Substitutions in a nanobody designed against TsaE

Target, the tRNA threonylcarbamoyladenosine biosynthesis protein TsaE from Chitinophagales: MTKNFSLSSLERLPDLASEIFLFCPNKKIFALSGEMGSGKTTLIGALCRMLGVKDRVTSPTFPIVNEYYATGRISHIDLYRLNSISEVLNIGIEEYLAGNEYCFIEWPQLIKILLPSDTVFIKIECDKEKRKITITSS

Starting nanobody: QVQLVETGGGLVQPGGSLRLSCTASGFIYSIGIMTWYRQAPGKQRELVAVISADGSISNYTDSVRGRFTISRDNTKNMVYLQMNSLKPEDTAVYYCNVQGSESWGQGTQVTVSS

A model of the two together, with the target as the first chain:
């Protein structure tokens, strides 16, 4: 199933996050693609806030994985700096994917083959000042 | 493990209103995203509404948008569904759920019949 959204204002991010959870009930693995600065981390922050995360959500580009806690563990993974599947396996990505816990992945292209079949894919495309968000869920 | 108890269902005429309540227990921490589902006889359970952990953001499926309002009281671990302008198509057993959980209550029957 595929659903498209348009984002014309940052004020609409909480609304978009609620649309994603409405469209993808009981999904826990979210893979976000889009250009640098497209809003991947901002959208993940809105999703995490809906889940009850109170901490500031920032890109885990350097530590690779940030963990947050609300009703359970929430993992935020940024694969931008990794260059091989071997490097991704070394960080233990399989444990994050196998758990029944929320996992948000930026730059998922390298590990597409490792992602579970019930992974939600979110693509953010910039068109001038607007963003088109495409959500694909099985 | 979470325990869910739904109440407030009943028989109502088309155009009427009902308020459903859900008590969630078994958590040490605050409850995350809460949802309402419904299941009509012979159909699959379908999502109706979602509310954020702090109650500030809600959303609805198109079939109920503008008629139903989800809300929560985190001091009591309660979630509500105010249902207005009820239609026969709203007849179902209604369930609350913690999003991402496999735990279900017994639900509460809502019947809209002339």
């Amino acid at each position: 199933m595929t659903k498209n959204f348009s984002l014309s204002s940052l004020e609409r991010l909480p609304d978009l996050a609620s649309e994603i959870f409405l469209f993808c009930p009981n999904k826990k693995i979210f893979a976000l693609s889009g250009e640098m600065g497209s809003g991947k981390t901002t959208l993940i922050g809105a999703l995490c806030r809906m889940l009850g995360v109170k901490d500031r959500v920032t890109s885990p580009t350097f530590p690779i994985v940030n963990e947050y806690y609300a009703t359970g563990r929430i993992s935020h993974i940024d694969l931008y700096r990794l260059n091989s599947i071997s490097e991704v396996l070394n960080i233990g990505i399989e444990e994050y994917l196998a758990g029944n816990e929320y996992c948000f992945i930026e730059w998922p292209q390298l590990i597409k083959i490792l992602l579970p079949s019930d992974t939600v894919f979110i693509k953010i495309e910039c068109d001038k000042e607007k963003r088109k968000i495409t959500i694909t869920s099985s | 493990q979470v325990q869910l108890v739904e109440t407030g269902g009943g028989l109502v005429q088309p155009g009427g209103s009902l308020r459903l309540s859900c008590t969630a227990s078994g958590f040490i921490y605050s409850i995350g995203i809460m949802t309402w589902y419904r299941q009509a006889p012979g159909k699959q359970r379908e999502l109706v509404a979602v509310i954020s952990a702090d109650g500030s953001i809600s959303n609805y499926t198109d079939s109920v948008r503008g008629r139903f309002t989800i809300s929560r009281d985190n001091t009591k671990n309660m979630v509500y569904l105010q249902m207005n302008s009820l239609k026969p198509e709203d007849t179902a057993v209604y369930y609350c759920n913690v999003q991402g959980s496999e735990s279900w209550g017994q639900g509460t029957q809502v019947t809209v019949s002339s």

The site lay on target helices carrying P14, S18, E19, F21, L22, M50 and L51, and on nearby loops. Nanobody I33 in CDR1 rested against target F21, M50 and L51, CDR2 stretched from M50 to S18 and E19, and CDR3 reached F21 and K28. Both chains are numbered sequentially, without an antibody numbering scheme.

All structures and binding effects here were computed, and none has been tested by experiment. Each variant was built from and compared with the parent, the best design up to that point.

S30Y/G32L changed CDR1 where both residues grazed target T71, and G32 also L51. Predicted affinity decreased sharply. The variant could not be placed reliably on the target, perhaps because the loop had no room for so much added bulk.

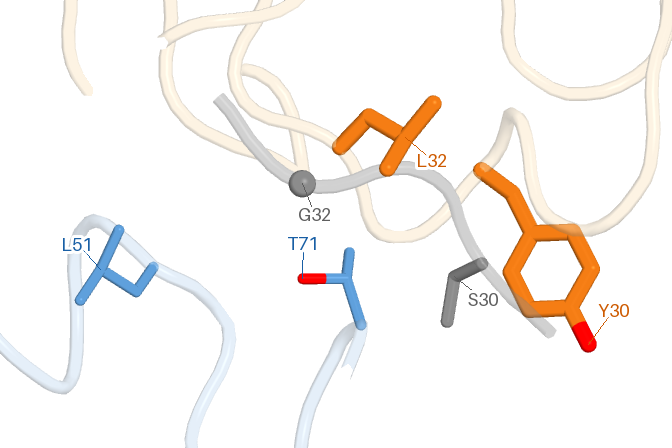
G32L and S30Y near target L51 and T71, with old side chains gray, new ones orange and target residues blue. The close-ups each come from a single predicted structure, whose polar contacts are dashed; the text follows the consensus of the predictions, so the two can differ.

I31L/S58D/N59F/S101N altered all three CDRs. N59 had hydrogen-bonded to target S18 and E19 and packed on S18 and L22, while I31, S58 and S101 only brushed target T71, S18 and N26, respectively. The result was a large predicted loss, with no dependable binding geometry. Phenylalanine cannot make asparagine's side-chain hydrogen bonds, a plausible cause that was not tested alone.

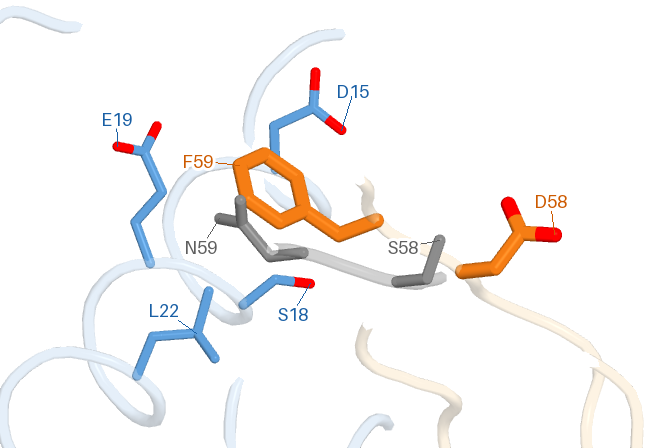
N59F and S58D with target D15, S18, E19 and L22.

S52D/S58R put charges into CDR2, where S52 packed on target M50 and S58 skimmed S18. The variant came out far behind in the prediction, and its position was uncertain. Burying aspartate against methionine may have been costly, though the arginine could also have contributed.

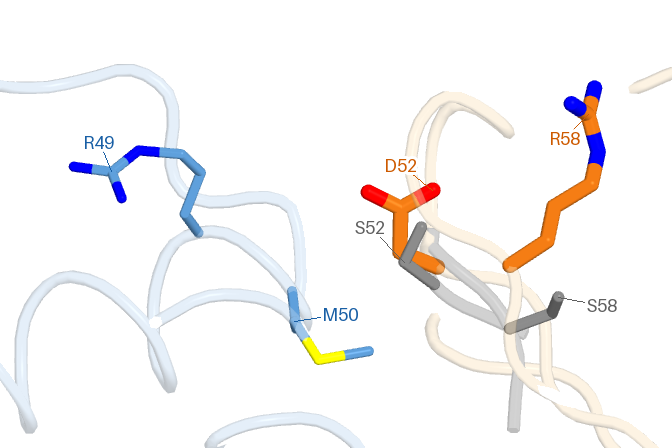
S52D and S58R beside target R49 and M50.

I33M replaced the isoleucine lying on target F21, M50 and L51. Predicted affinity increased, and this variant became the parent. Methionine kept the same partners, while nanobody Y29 gained packing on target Y69 and A70 and the G32 backbone bonded to target T71. Nanobody I57 lost its packing on target M50, and Q99 its bond to the target F21 backbone. A flexible, unbranched side chain may have fitted the hydrophobic patch better and let CDR1 settle closer.

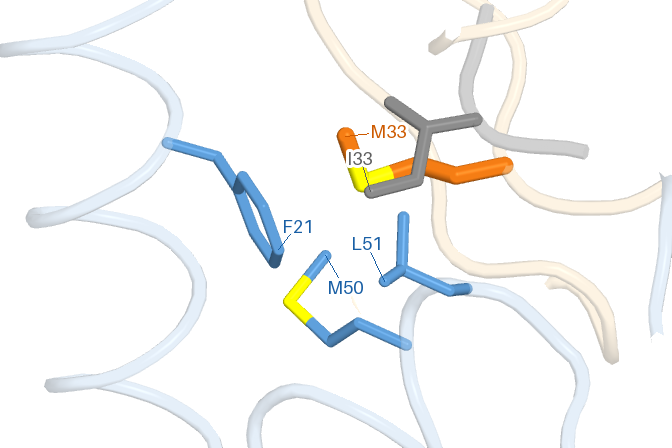
I33M against target F21, M50 and L51.

M33L/E102T changed that methionine, along with a CDR3 glutamate that hydrogen-bonded to target N100. The modelled interaction got weaker. Leucine still met target F21, M50 and L51, but threonine hardly reached N100, and nanobody Q99 lost its hold on target P25, L51 and Y102. Either the branched leucine or the shortened side chain at 102 could have disturbed CDR3.

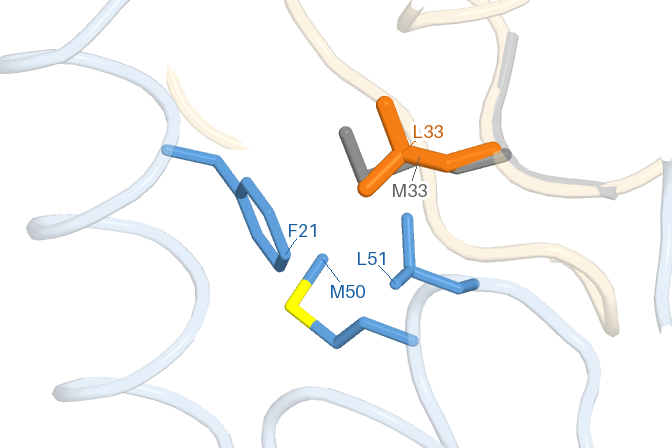
M33L against target F21, M50 and L51.

G32I/E102D involved the glycine whose backbone bonded to target T71 and the glutamate bonded to target N100. The pair was computed to be strongly unfavorable. Isoleucine packed on T71 without the bond, aspartate made no lasting contact, and nanobody Y29 left target Y69. A bulky residue at 32 may have displaced the loop, and aspartate was probably too short to reach.

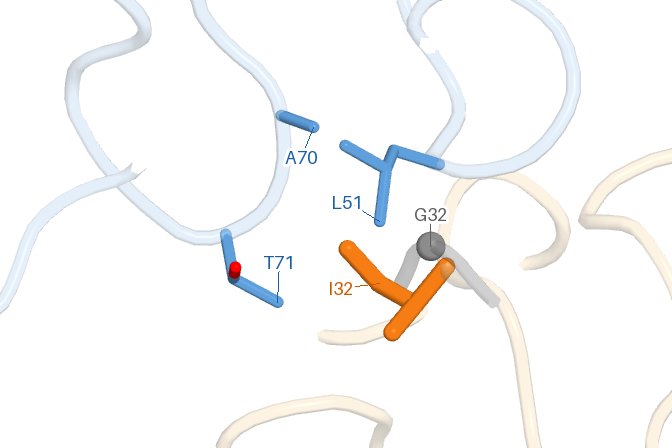
G32I near target L51, A70 and T71.

V50F/G100S changed a valine in light contact with target S18 and L22 and a glycine whose backbone bonded to target K28. The prediction was essentially unchanged, so the parent stayed. Phenylalanine spread over target S18, F21, L22 and M50. Serine lost the K28 bond, which the nanobody Q99 backbone took up while Q99 gave up its bond to target P25. Gains and losses may have cancelled.

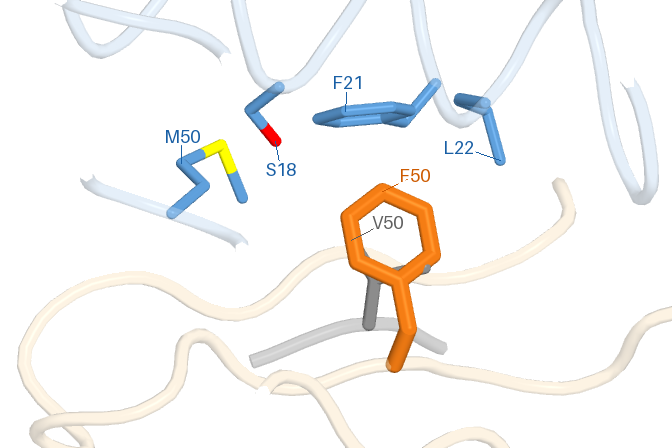
V50F among target S18, F21, L22 and M50.

Y29F/G32A/M33I/G100L altered the tyrosine packed on target Y69, A70 and G72, the methionine on the hydrophobic patch, and the glycines bonded to target T71 and K28. Predicted affinity fell steeply, and no trustworthy pose emerged. Undoing I33M probably contributed, but the other substitutions could not be separated from it.

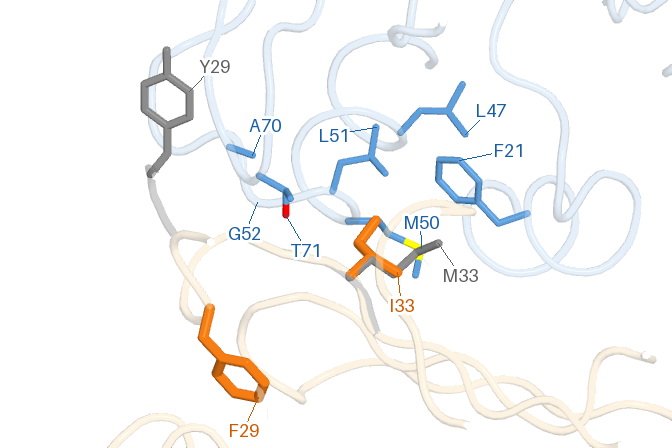
M33I and Y29F, with the variant laid onto the parent's pose, near target F21, L47, M50, L51, G52, A70 and T71.

Q99F replaced a CDR3 glutamine that packed on target L51 and hydrogen-bonded to target Y102 and the P25 backbone. This single substitution brought a large predicted loss. The ring packed on target F21, P25 and Y102 but made neither hydrogen bond. Its rigid bulk may have fitted poorly between the helix and the neighboring loops.

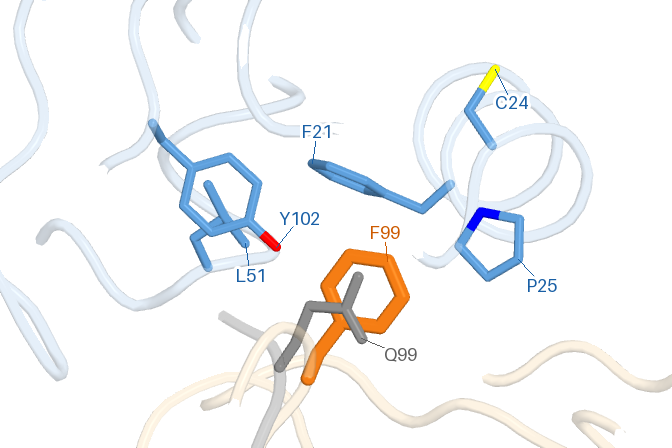
Q99F with target F21, C24, P25, L51 and Y102.

I31V/V50Q changed residues at the fringe of contact, I31 with target T71 and V50 with target S18 and L22. The variant came out level in the prediction and was not kept. Glutamine packed on target F21 and L22 and bonded to the L22 backbone, while valine still only grazed T71. Nanobody L47 and N59 lost their packing on L22, suggesting that contacts had merely been traded.

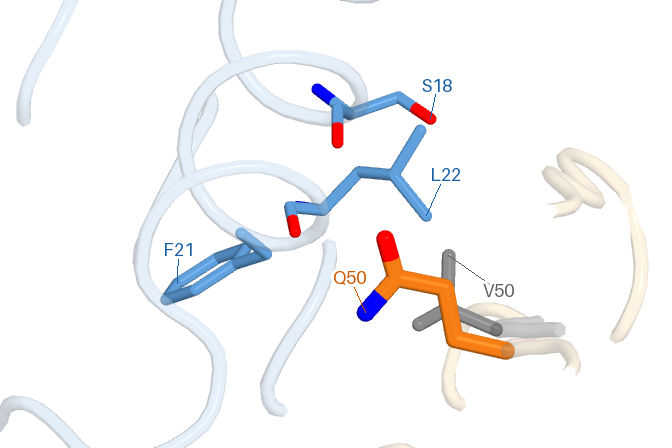
V50Q beside target S18, F21 and L22.

Y29F/S30V/I31V/D54Q fell mostly in CDR1. Y29 had packed on target Y69, A70 and G72, the S30 backbone had bonded to target T71, I31 had brushed T71, and D54 had no stable partner. The modelled interaction got much weaker. Positions 29 and 30 lost steady contact, nanobody V98 left target T71, and the new glutamine only skimmed target K54. CDR1 seems to have pulled away with nothing to compensate.

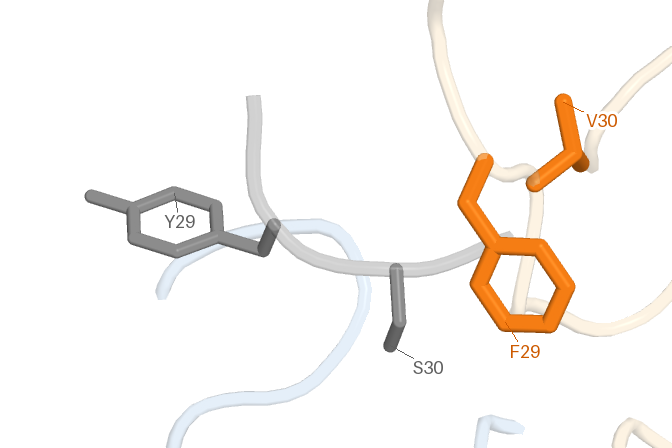
Y29F and S30V, with the parent laid onto the new pose and no target residue close enough to draw.

G32A/M33L/I57T/G100L changed the glycines bonded to target T71 and K28, the methionine on the hydrophobic patch, and an isoleucine on target P14. The combination was computed to be highly unfavorable. Alanine packed on target T71, L33 kept the methionine's partners, and threonine met P14 and M50. L100 packed on target N26, K28 and Y102, its backbone now bonding to N26. Nanobody Y29 lost target Y69 and A70, and nanobody L47 lost target P25, so the larger residue at 100 may have shifted the fit.

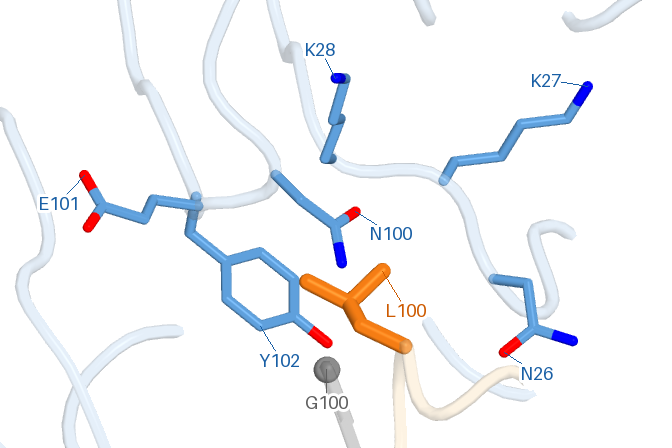
G100L with target N26, K27, K28, N100, E101 and Y102.

I31R/G32A replaced the isoleucine that brushed target T71 and the glycine bonded to it. The variant came out ahead in the prediction and became the parent. Arginine packed on target K54 and A70 and bonded to the Y69 backbone, while alanine lay lightly against target L51, G52 and T71. The nanobody S30 backbone gained a bond to target K54, and Y29 let go of Y69 and A70. Arginine's long reach plausibly gave CDR1 a new anchor, although the alanine may have shared in the effect.

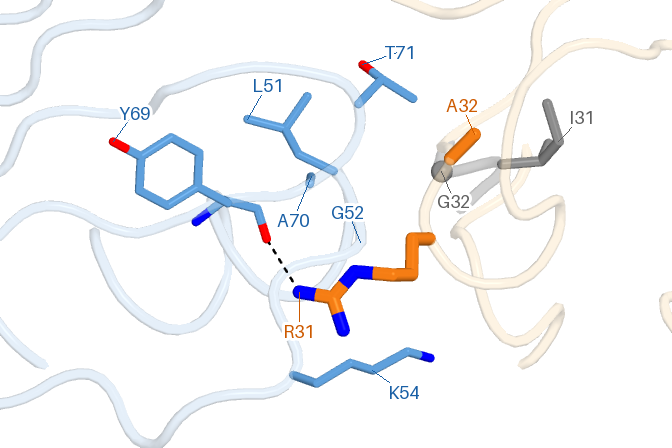
I31R and G32A, with the parent laid onto the new pose, near target L51, G52, K54, Y69, A70 and T71.

I28T/Y29F/I57T/Q99M changed two CDR1 residues then lacking steady contacts, the isoleucine on target P14 and M50, and the glutamine engaging target P25, L51 and Y102. A predicted gain made this the new parent. Methionine gave up the glutamine's hydrogen bonds and packed on target F21. T57 kept the isoleucine's partners, T28 grazed target T71, F29 stayed clear, and nanobody V50 gained packing on target L22. A flexible hydrophobic chain may suit F21 where a rigid ring had not, but no substitution here was isolated.

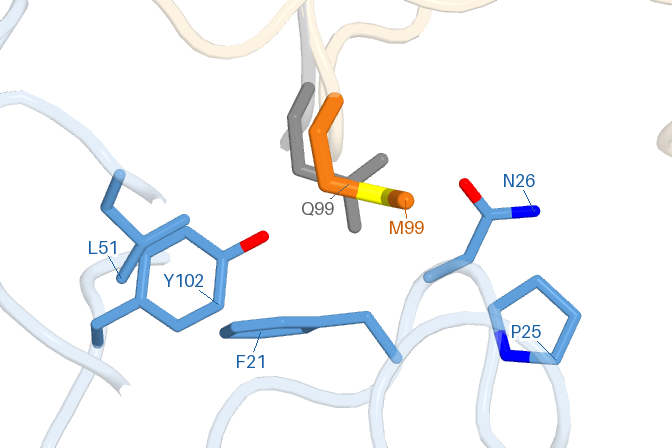
Q99M with target F21, P25, N26, L51 and Y102.

T57I/M99P altered the threonine on target P14 and M50 and the methionine on target F21. Predicted affinity decreased. Isoleucine held only M50, and proline lost F21, just brushing target P25 and Y102. The backbone bonds from nanobody G100 to target K28 and from R31 to target T71 also disappeared. Proline's constrained backbone may have bent CDR3 out of position.

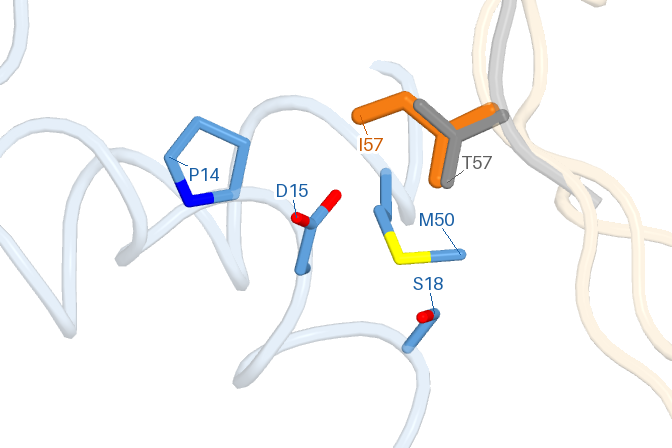
T57I near target P14, D15, S18 and M50.

F27I/S30A changed CDR1 residues that only skimmed target T71 and K54, respectively. There was no clear predicted gain or loss, and the parent was retained. Isoleucine made no steady contact, alanine still brushed K54, and nanobody R31 lost its backbone bond to target T71. Both side chains were probably too peripheral to matter much.

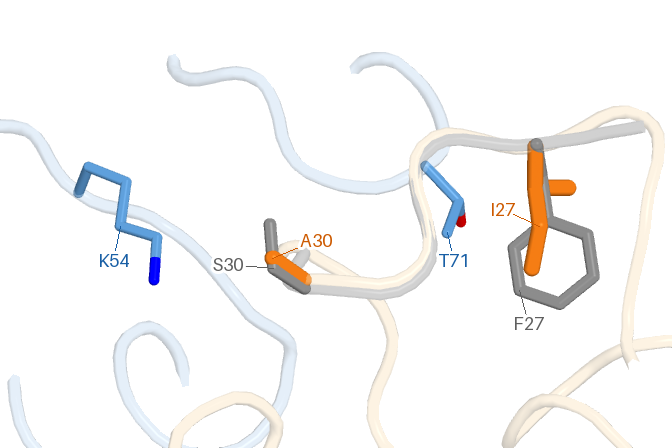
S30A and F27I near target K54 and T71.

S52M/T57V replaced the serine on target M50 and the threonine on target P14 and M50. The modelled interaction weakened greatly. Methionine reached target R49 as well as M50, and valine kept the threonine's partners, but the backbone bonds from nanobody A53 to target M50 and from R31 to target T71 were lost. The longer side chain at 52 may have wedged the backbones apart.

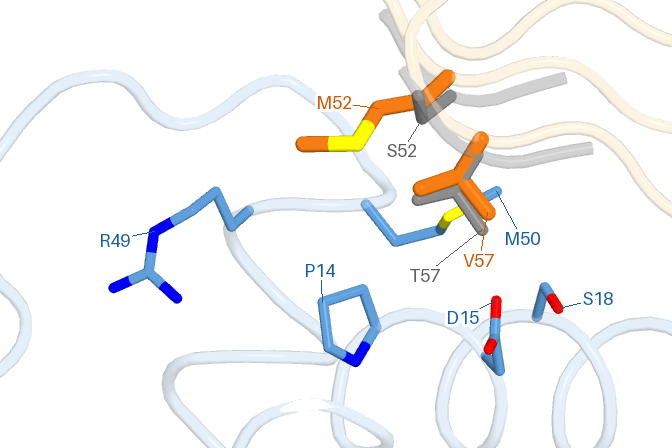
T57V and S52M with target P14, D15, S18, R49 and M50.

F27V/R31K changed the phenylalanine grazing target T71 and the arginine that packed on target K54 and A70 and bonded to the Y69 and T71 backbones, despite K54's like charge. Predicted affinity held steady, leaving the parent in place. Valine still grazed T71, and lysine kept the packing without the bonds. A new nanobody S30 backbone bond to target K54 and packing of V98 on target T71 may have compensated.

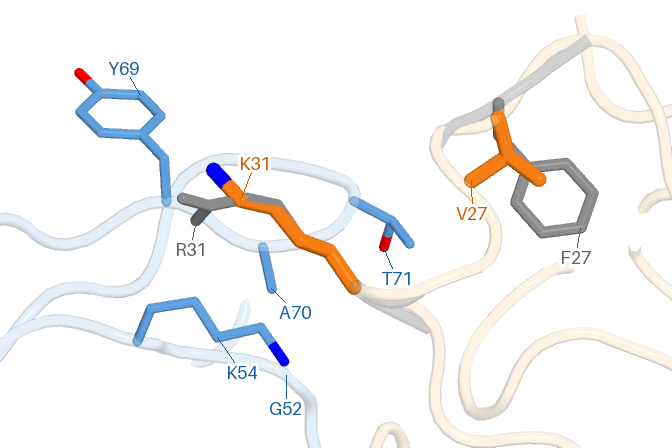
R31K and F27V with target G52, K54, Y69, A70 and T71.

The best design was therefore I28T/Y29F/I31R/G32A/I33M/I57T/Q99M, which came out far ahead of the start in the prediction and had a confidently modelled interface.

Final nanobody: QVQLVETGGGLVQPGGSLRLSCTASGFTFSRAMMTWYRQAPGKQRELVAVISADGSTSNYTDSVRGRFTISRDNTKNMVYLQMNSLKPEDTAVYYCNVMGSESWGQGTQVTVSS

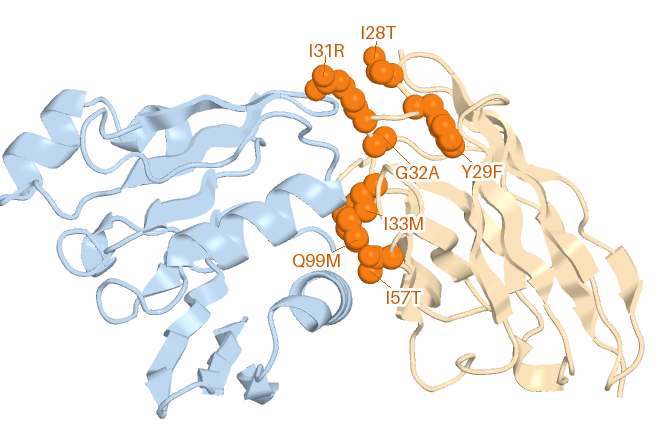
The final complex, with the target pale blue, the nanobody pale orange and side chains that differ from the start as orange spheres.

Against this target, the predictions favor flexible hydrophobic side chains on the patch formed by target F21, M50 and L51. Methionine at nanobody 33 has the clearest support, being a gain on its own, and methionine at 99 belonged to a favorable combination. They also favor a long side chain at 31, arginine or lysine, lying on target K54 and A70. Around this core, the best design kept a small serine at 52, letting the A53 backbone bond to target M50, and glycine at 100, bonded to target K28. Nanobody T57 covered target P14 and M50, N59 bonded to target S18 and E19, framework L47 lay on target L22 and P25, and framework Y37 bonded to target N26.

The predictions argue most directly against phenylalanine at nanobody 99. With less certainty, since these came in combinations, they disfavor proline at 99, leucine at 33 or 100, anything larger than alanine at 32, aspartate or methionine at 52, phenylalanine at 59 and shorter residues at 102. Larger side chains at 50 added contacts without a predicted gain, so extra packing appears worthwhile only when the surrounding contacts survive.